The target is a Myb-like domain-containing protein from Mesangiospermae.

Target sequence: MSSSQSQGSTGTWTAKQNKAFEKALAVYDMDTPDRWSNIAKAVGGNKTAEEVKRHYDILVHDILFIESGGVPFPNYKDH

Starting nanobody binder, numbered sequentially along the chain: QVQLQESGGGLVQAGGSLRLSCAASGTTVRGRDFGWYRQAPGKEREFVATINSDDILYYADSVKGRFTISRDNAKNTVYLQMNSLKPEDTAVYYCAVVMPDGGLELYWGQGTQVTVSS

The predicted pose of the binder on its target:
Amino acid sequence: MSSSQSQGSTGTWTAKQNKAFEKALAVYDMDTPDRWSNIAKAVGGNKTAEEVKRHYDILVHDILFIESGGVPFPNYKDH
Amino acid sequence: QVQLQESGGGLVQAGGSLRLSCAASGTTVRGRDFGWYRQAPGKEREFVATINSDDILYYADSVKGRFTISRDNAKNTVYLQMNSLKPEDTAVYYCAVVMPDGGLELYWGQGTQVTVSS
């Protein structure tokens, strides 16, 4: 995977983007059509629906397994 | 406000079974990420089982094949069926839910004691 040359865009998430993401998760729930596309629009910074869904999956994994004191930290191959 | 109430713990002989319940209020269990965790005296809390928003299940190796996580949306309850219990399963069991309000955070129940005697 090539490294990102953009500051705070592709492959990275700023504090502002994470805050927008968290707010959008509360607005666009699991029953919302095109949930991830809507969240991506709210986050901005050219994030795609796929990147937003992957971000969600990583954060939930960290919470369920790492913040809980559960299994050892998984080996992240990309960010 | 989200609250989780575990129940169903108790004293049981090795080889026995228990079903733990995690009753939710202030949120639904449908489509949310839940986990069961346990903490034995003098040990760190450890993951037992999770059911994610896509209904994908994960189990710790130590309980795989013996424990089953499930949800009942009509009763707004998540369960942990524990079979073939061993003394090593003795712990306080907690359920937790990932909530999006104010960020992705775990909300924890109060815990229920499970004691497995040999």

Every structure and change in binding described here is a prediction rather than a measurement.

## Mutant 1

Problem: The starting design is the first template. Its CDR3 residue L104 nestles against target L25, Y56, L59 and I63. What does L104Y do?

Solution: It is predicted to diminish binding greatly. No reliable pose emerges, perhaps because tyrosine is too bulky and polar for this hydrophobic patch.

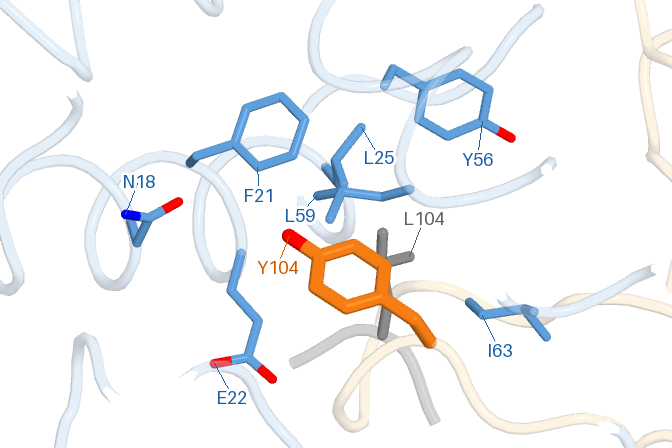
L104Y, with the old side chain gray, the new one orange, and target residues including L25, Y56, L59 and I63 blue. In every panel, a dashed line is a polar contact in that particular model; a bond that most other predictions lack is treated as absent in the text.

## Mutant 2

Problem: D33 in CDR1 hydrogen-bonds to target Y56 and rests against V60. How does D33A fare?

Solution: Predicted binding is essentially unchanged, and the template stays. Alanine only grazes target V60 and L64, so the hydrogen bond seems to bring little net benefit.

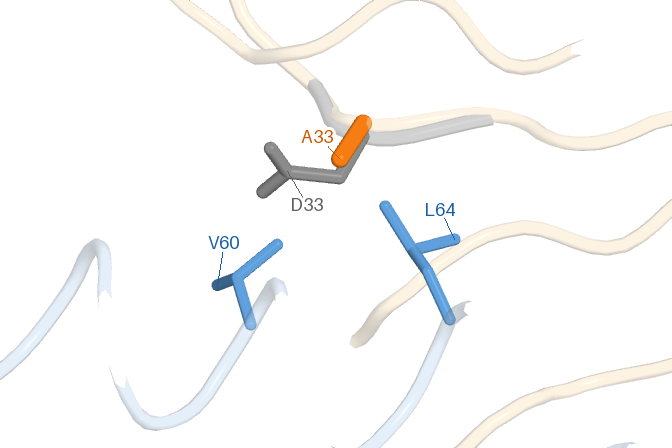
D33A near target V60 and L64, with the old binder overlaid on the new pose.

## Mutant 3

Problem: G31 in CDR1 skims target M30, while L106 in CDR3 leans on target I63. What follows from G31M with L106V?

Solution: The pair is predicted to diminish binding sharply, leaving no dependable pose. The shorter valine may lose its grip on target I63, but this mutant cannot separate the substitutions.

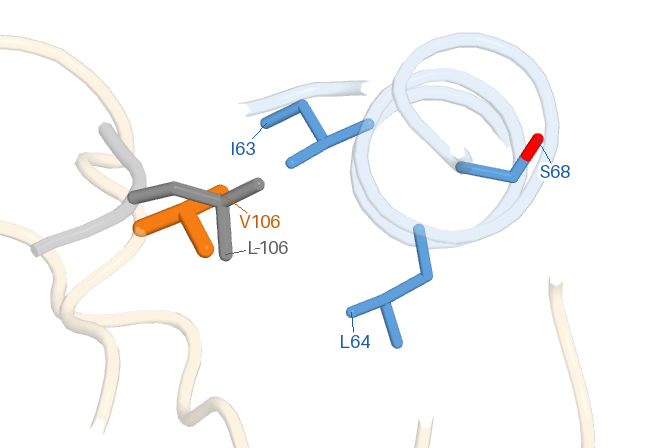
L106V beside target I63, L64 and S68.

## Mutant 4

Problem: F34 in CDR1 and E105 in CDR3 only brush target L64 and I63, respectively. What do F34L and E105R do together?

Solution: They are predicted to boost binding, and both enter the template. The new side chains remain just as peripheral, so contacts do not explain the gain.

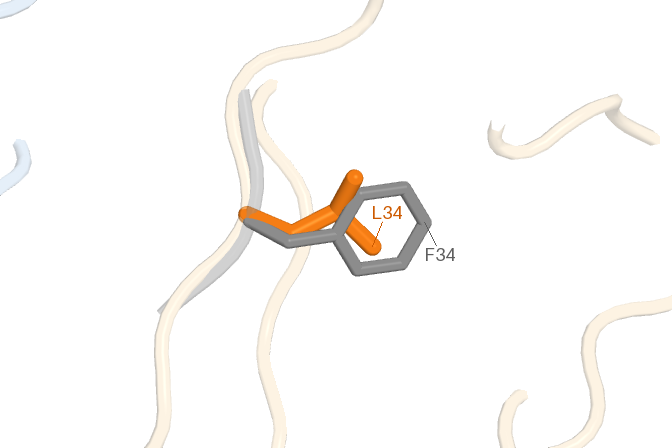
F34L, with the old binder overlaid on the new pose and no target residue close enough to draw.

## Mutant 5

Problem: D54 in CDR2 forms a salt bridge with target K53, close to the like-charged D57. G102 in CDR3 grazes target E22. How do D54W and G102R fare?

Solution: Binding is predicted to diminish greatly. Tryptophan lies against target K53 but cannot pair with its charge, and arginine finds no lasting partner. The lost salt bridge is a plausible cause, though neither substitution is tested alone.

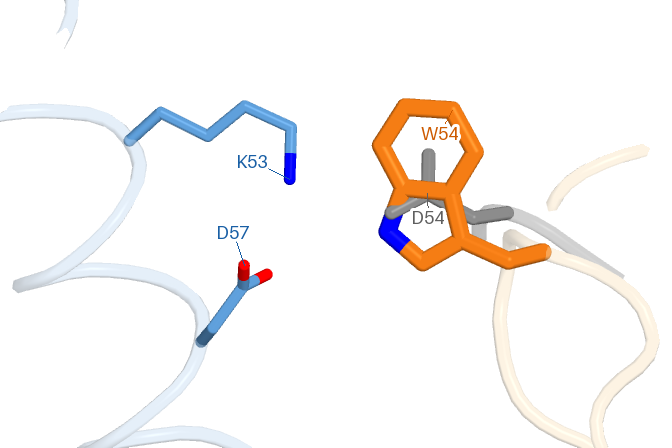
D54W beside target K53 and D57.

## Mutant 6

Problem: Binder L104 contacts target L25, Y56, L59 and I63. What happens with its isomer, in L104I?

Solution: This substitution is predicted to diminish binding. Isoleucine keeps those partners, and both it and binder V98 gain target V60, so the contacts offer no clear explanation. Branching nearer the backbone may suit this loop less well.

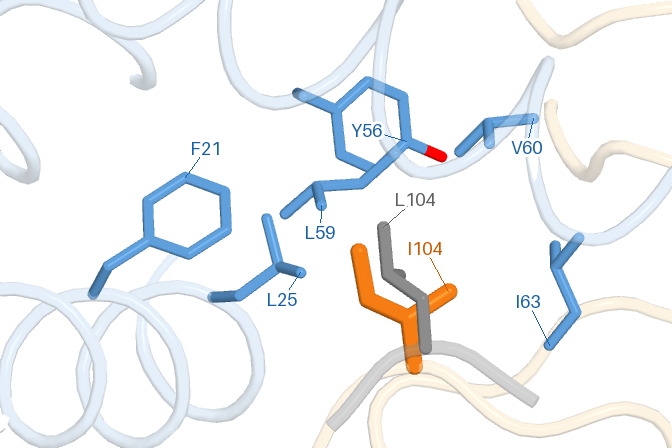
L104I among target L25, Y56, L59, V60 and I63.

## Mutant 7

Problem: Binder G102 brushes target E22, and binder L106 sits against target I63 and S68. What is the effect of G102K with L106T?

Solution: Together they are predicted to diminish binding severely. Lysine makes no stable contact despite the nearby acid, and threonine hardly reaches target I63. As in mutant 3, shortening residue 106 may cost hydrophobic packing.

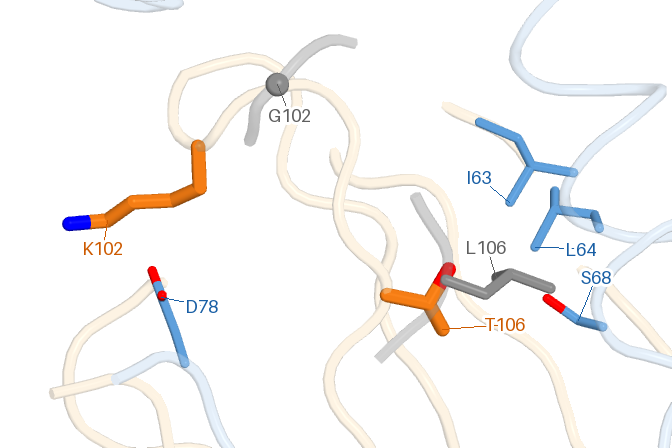
L106T and G102K with target I63, L64, S68 and D78.

## Mutant 8

Problem: P100 in CDR3 rests on target L25. What does P100W do?

Solution: It is predicted to diminish binding. Tryptophan meets target E22 and A26 instead, and binder V98 loses target I63. In this loop, the large ring apparently settles outside the hydrophobic patch and disturbs neighboring packing.

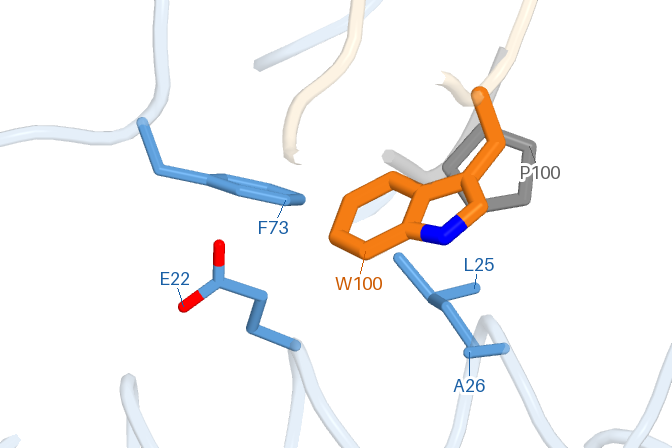
P100W near target E22, L25, A26 and F73.

## Mutant 9

Problem: S53 in CDR2 makes glancing contact with target Y56. How does S53I fare?

Solution: S53I is predicted to boost binding and joins the template. Isoleucine fits against target W36 and Y56, probably covering aromatic surface that the small, polar serine leaves exposed.

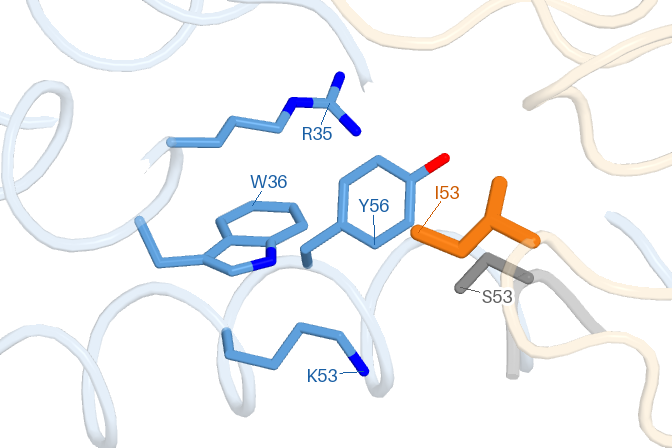
S53I beside target R35, W36, K53 and Y56.

## Mutant 10

Problem: Binder G31 skims target M30. What does G31M do alone?

Solution: Predicted binding holds steady, and the template keeps glycine. Methionine lies along target D29, M30 and D31. Binder R32 gains a salt bridge to target D29 but nears the like-charged R35, while binder R30 loses target M30, so the effects may cancel. This points to L106V as the liability in mutant 3, although the template differs.

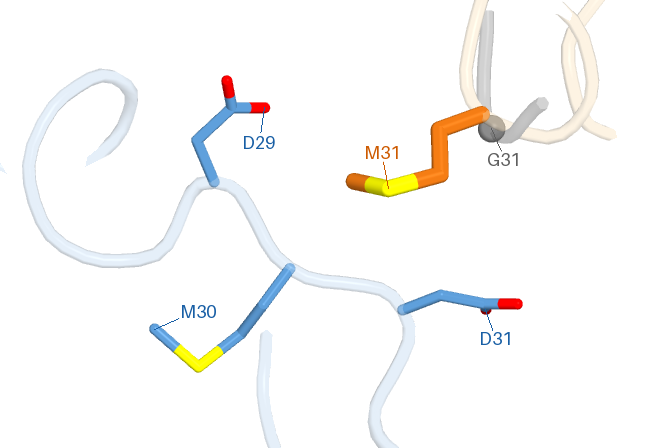
G31M alongside target D29, M30 and D31.

## Mutant 11

Problem: T50 in CDR2 contacts target L64 and F65, and binder R105 grazes target I63. What follows from T50F with R105L?

Solution: Binding is predicted to diminish. Phenylalanine trades target F65 for V60, and leucine has no steady partner. Binder Y37 loses its hydrogen bond to the target L64 backbone, while binder F47 and V98 lose target F65 and L64, respectively. The ring may wedge the surfaces apart, though removing the arginine could also matter.

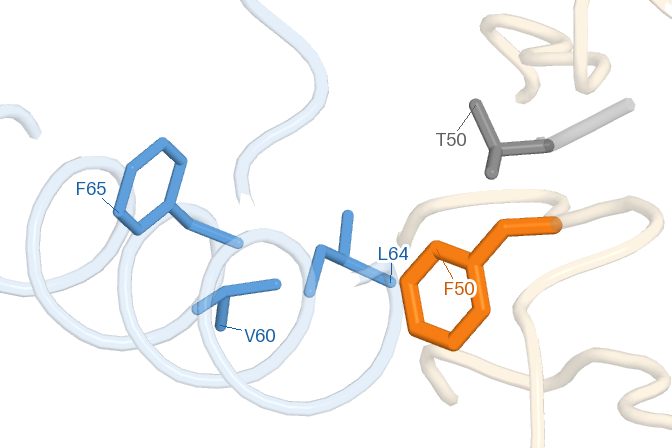
T50F near target V60, L64 and F65.

## Mutant 12

Problem: Binder P100 touches target L25, and binder L104 touches target L25, Y56, L59 and I63. What happens when P100W and L104I are combined?

Solution: The pair is predicted to boost binding, and both enter the template, although each alone is unfavorable on an earlier one. The pose shifts, and tryptophan spans target F21, E22, L25, Y56, L59 and V60, while isoleucine covers L59, V60 and I63. The backbone of binder D101, G102 and G103 now hydrogen-bonds to target E22. Isoleucine seemingly makes room for the ring on surface that leucine otherwise occupies.

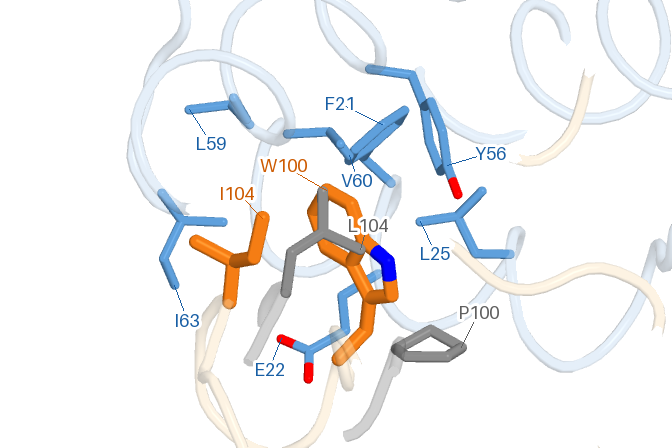
P100W and L104I among target F21, E22, L25, Y56, L59, V60 and I63.

## Mutant 13

Problem: Binder I104 lies against target L59, V60 and I63. What does I104Y do?

Solution: It is predicted to diminish binding. In a shifted pose, tyrosine retains only target I63, and binder W100 exchanges target F21 for I63. Binder T50 loses target F65, and binder D101 loses its bond to target E22. Tyrosine again appears too bulky here.

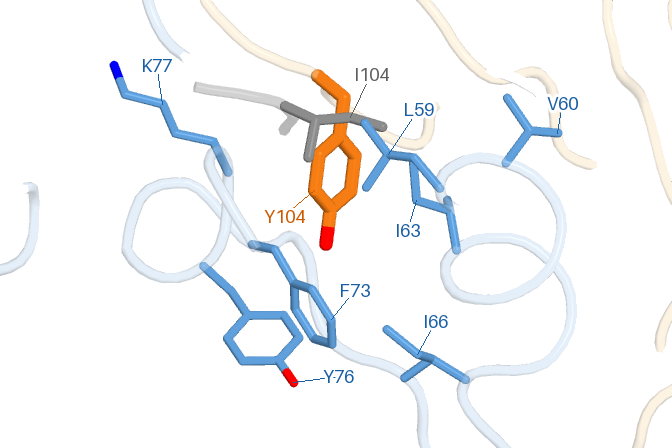
I104Y with target residues including L59, V60, I63 and F73.

## Mutant 14

Problem: Binder L106 leans on target I63. How does L106M fare?

Solution: Predicted binding stays about level, so the template retains leucine. Methionine reaches target I63 and L64, suggesting that another long, nonpolar side chain can do the same job.

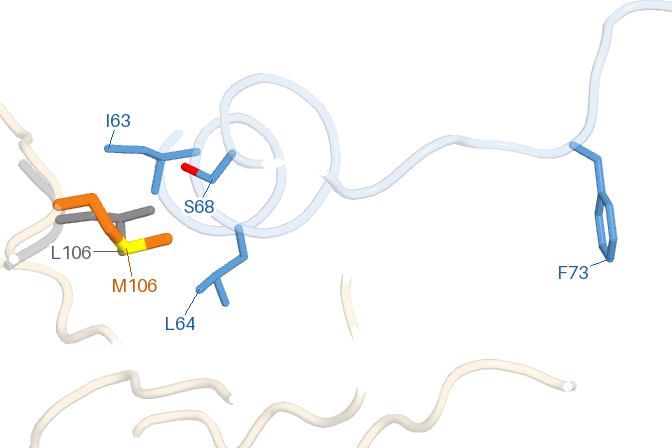
L106M near target I63, L64, S68 and F73.

## Mutant 15

Problem: Binder W100 spans target F21, E22, L25, Y56, L59 and V60. What is the effect of W100P?

Solution: Restoring proline is predicted to diminish binding. It reaches only target L25, which binder I104 also picks up. Binder V98 loses target I63, and binder D101 and G102 lose their bonds to target E22. Alongside isoleucine, tryptophan seems both to fill the patch and to position the loop.

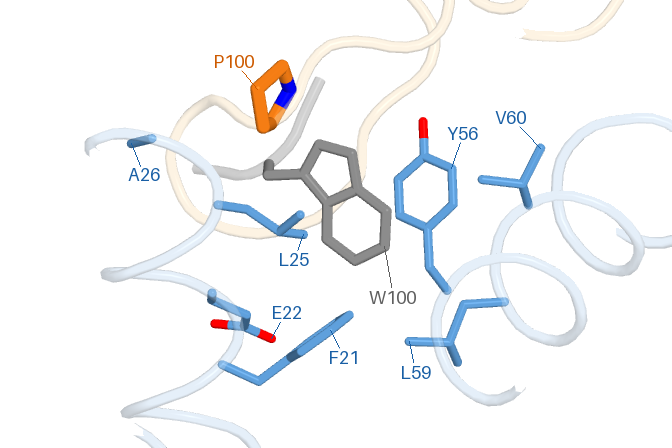
W100P among target residues including F21, E22, L25 and Y56.

## Mutant 16

Problem: Binder G103 makes a backbone hydrogen bond to target E22, and binder I104 contacts target L59, V60 and I63. What do G103F and I104F do?

Solution: They are predicted to diminish binding greatly. The pose moves, and binder F104 occupies target F21, L25, L59 and I63, while binder W100 loses F21 and L59. Binder F103 merely brushes target E22, and binder D101 no longer bonds to it. Competition between rings and a distorted turn may both contribute.

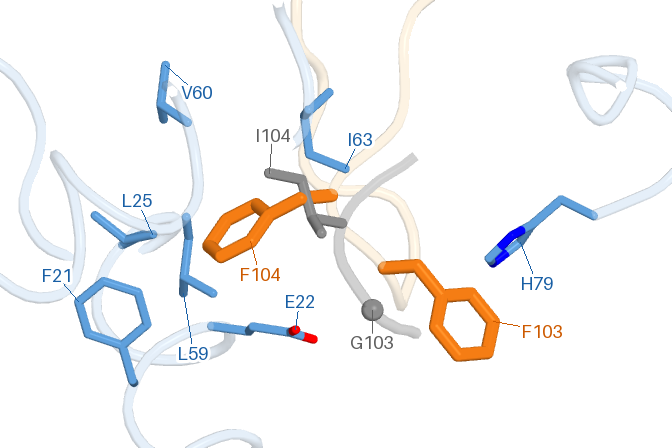
I104F and G103F with target residues including F21, E22, L25, L59 and I63.

## Mutant 17

Problem: V98 in CDR3 sits against target I63 and L64. What happens with V98Y?

Solution: Binding is predicted to diminish steeply, and no trustworthy pose is found. A space that suits valine probably cannot hold a large ring with a polar tip.

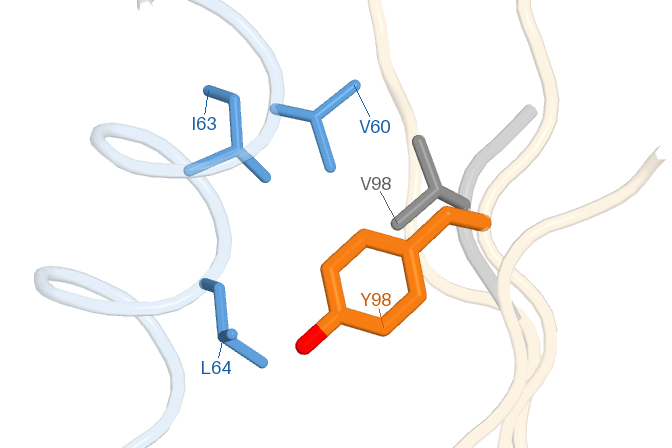
V98Y beside target V60, I63 and L64.

## Mutant 18

Problem: Binder G102 and G103 hydrogen-bond through their backbone to target E22. How do G102N and G103H fare?

Solution: The substitutions are predicted to diminish binding. Asparagine only skims target K19 and E22, histidine grazes E22, and binder D101 loses its hydrogen bond too. The turn may need backbone angles that glycine adopts most easily.

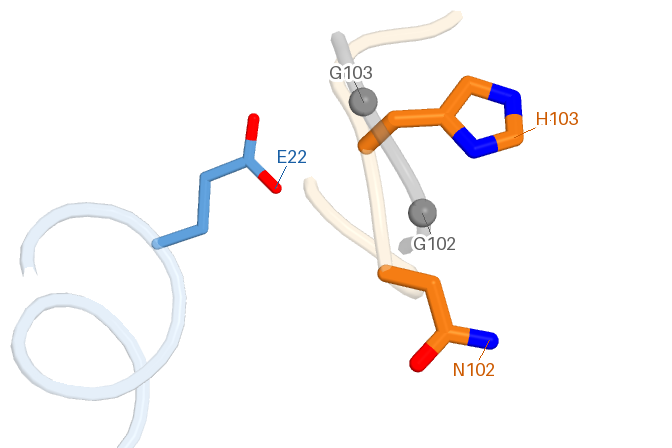
G102N and G103H near target E22.

## What the target favors

The best design is mutant 12: QVQLQESGGGLVQAGGSLRLSCAASGTTVRGRDLGWYRQAPGKEREFVATINIDDILYYADSVKGRFTISRDNAKNTVYLQMNSLKPEDTAVYYCAVVMWDGGIRLYWGQGTQVTVSS

It carries F34L, S53I, P100W, L104I and E105R, which together are predicted to boost binding greatly over the start, with a confidently modelled interface.

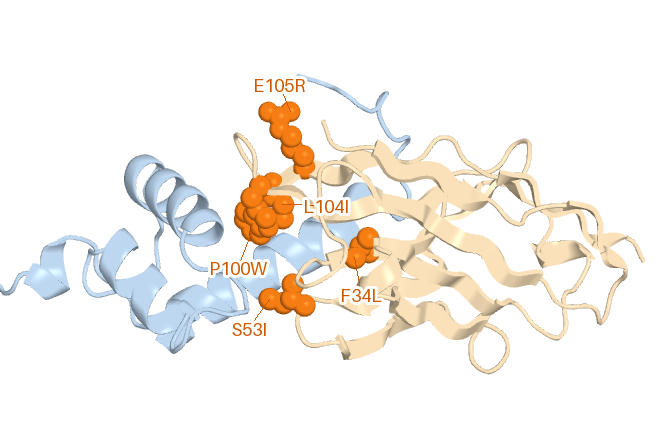
The final complex, with the target pale blue, the binder pale orange and side chains that differ from the start as orange spheres.

The predictions favor a closely fitted hydrophobic CDR3. Binder W100 covers the target patch around F21, L25 and Y56 when paired with I104. A compact V98 and a long, nonpolar leucine or methionine at 106 meet the target helix around I63. Glycines at 102 and 103 appear to let the loop backbone, including D101, hydrogen-bond to target E22.

In CDR2, the predictions favor a nonpolar I53 against target W36 and Y56, and probably a small T50 by target L64 and F65 and an acidic D54 opposite target K53. Binder Y37, F47 and Y58 contact the target stretch from L64 to S68, and binder R30 pairs with target D31, though none of these is varied. Binder L34 and R105 are favored as a pair, for reasons that remain unclear.

The predictions argue against tyrosine at binder positions 98 and 104. Less certainly, because the evidence comes from paired substitutions, they also disfavor phenylalanine at 50 or 104, short side chains at 106, removing the charge at 54, and replacing the glycines at 102 and 103.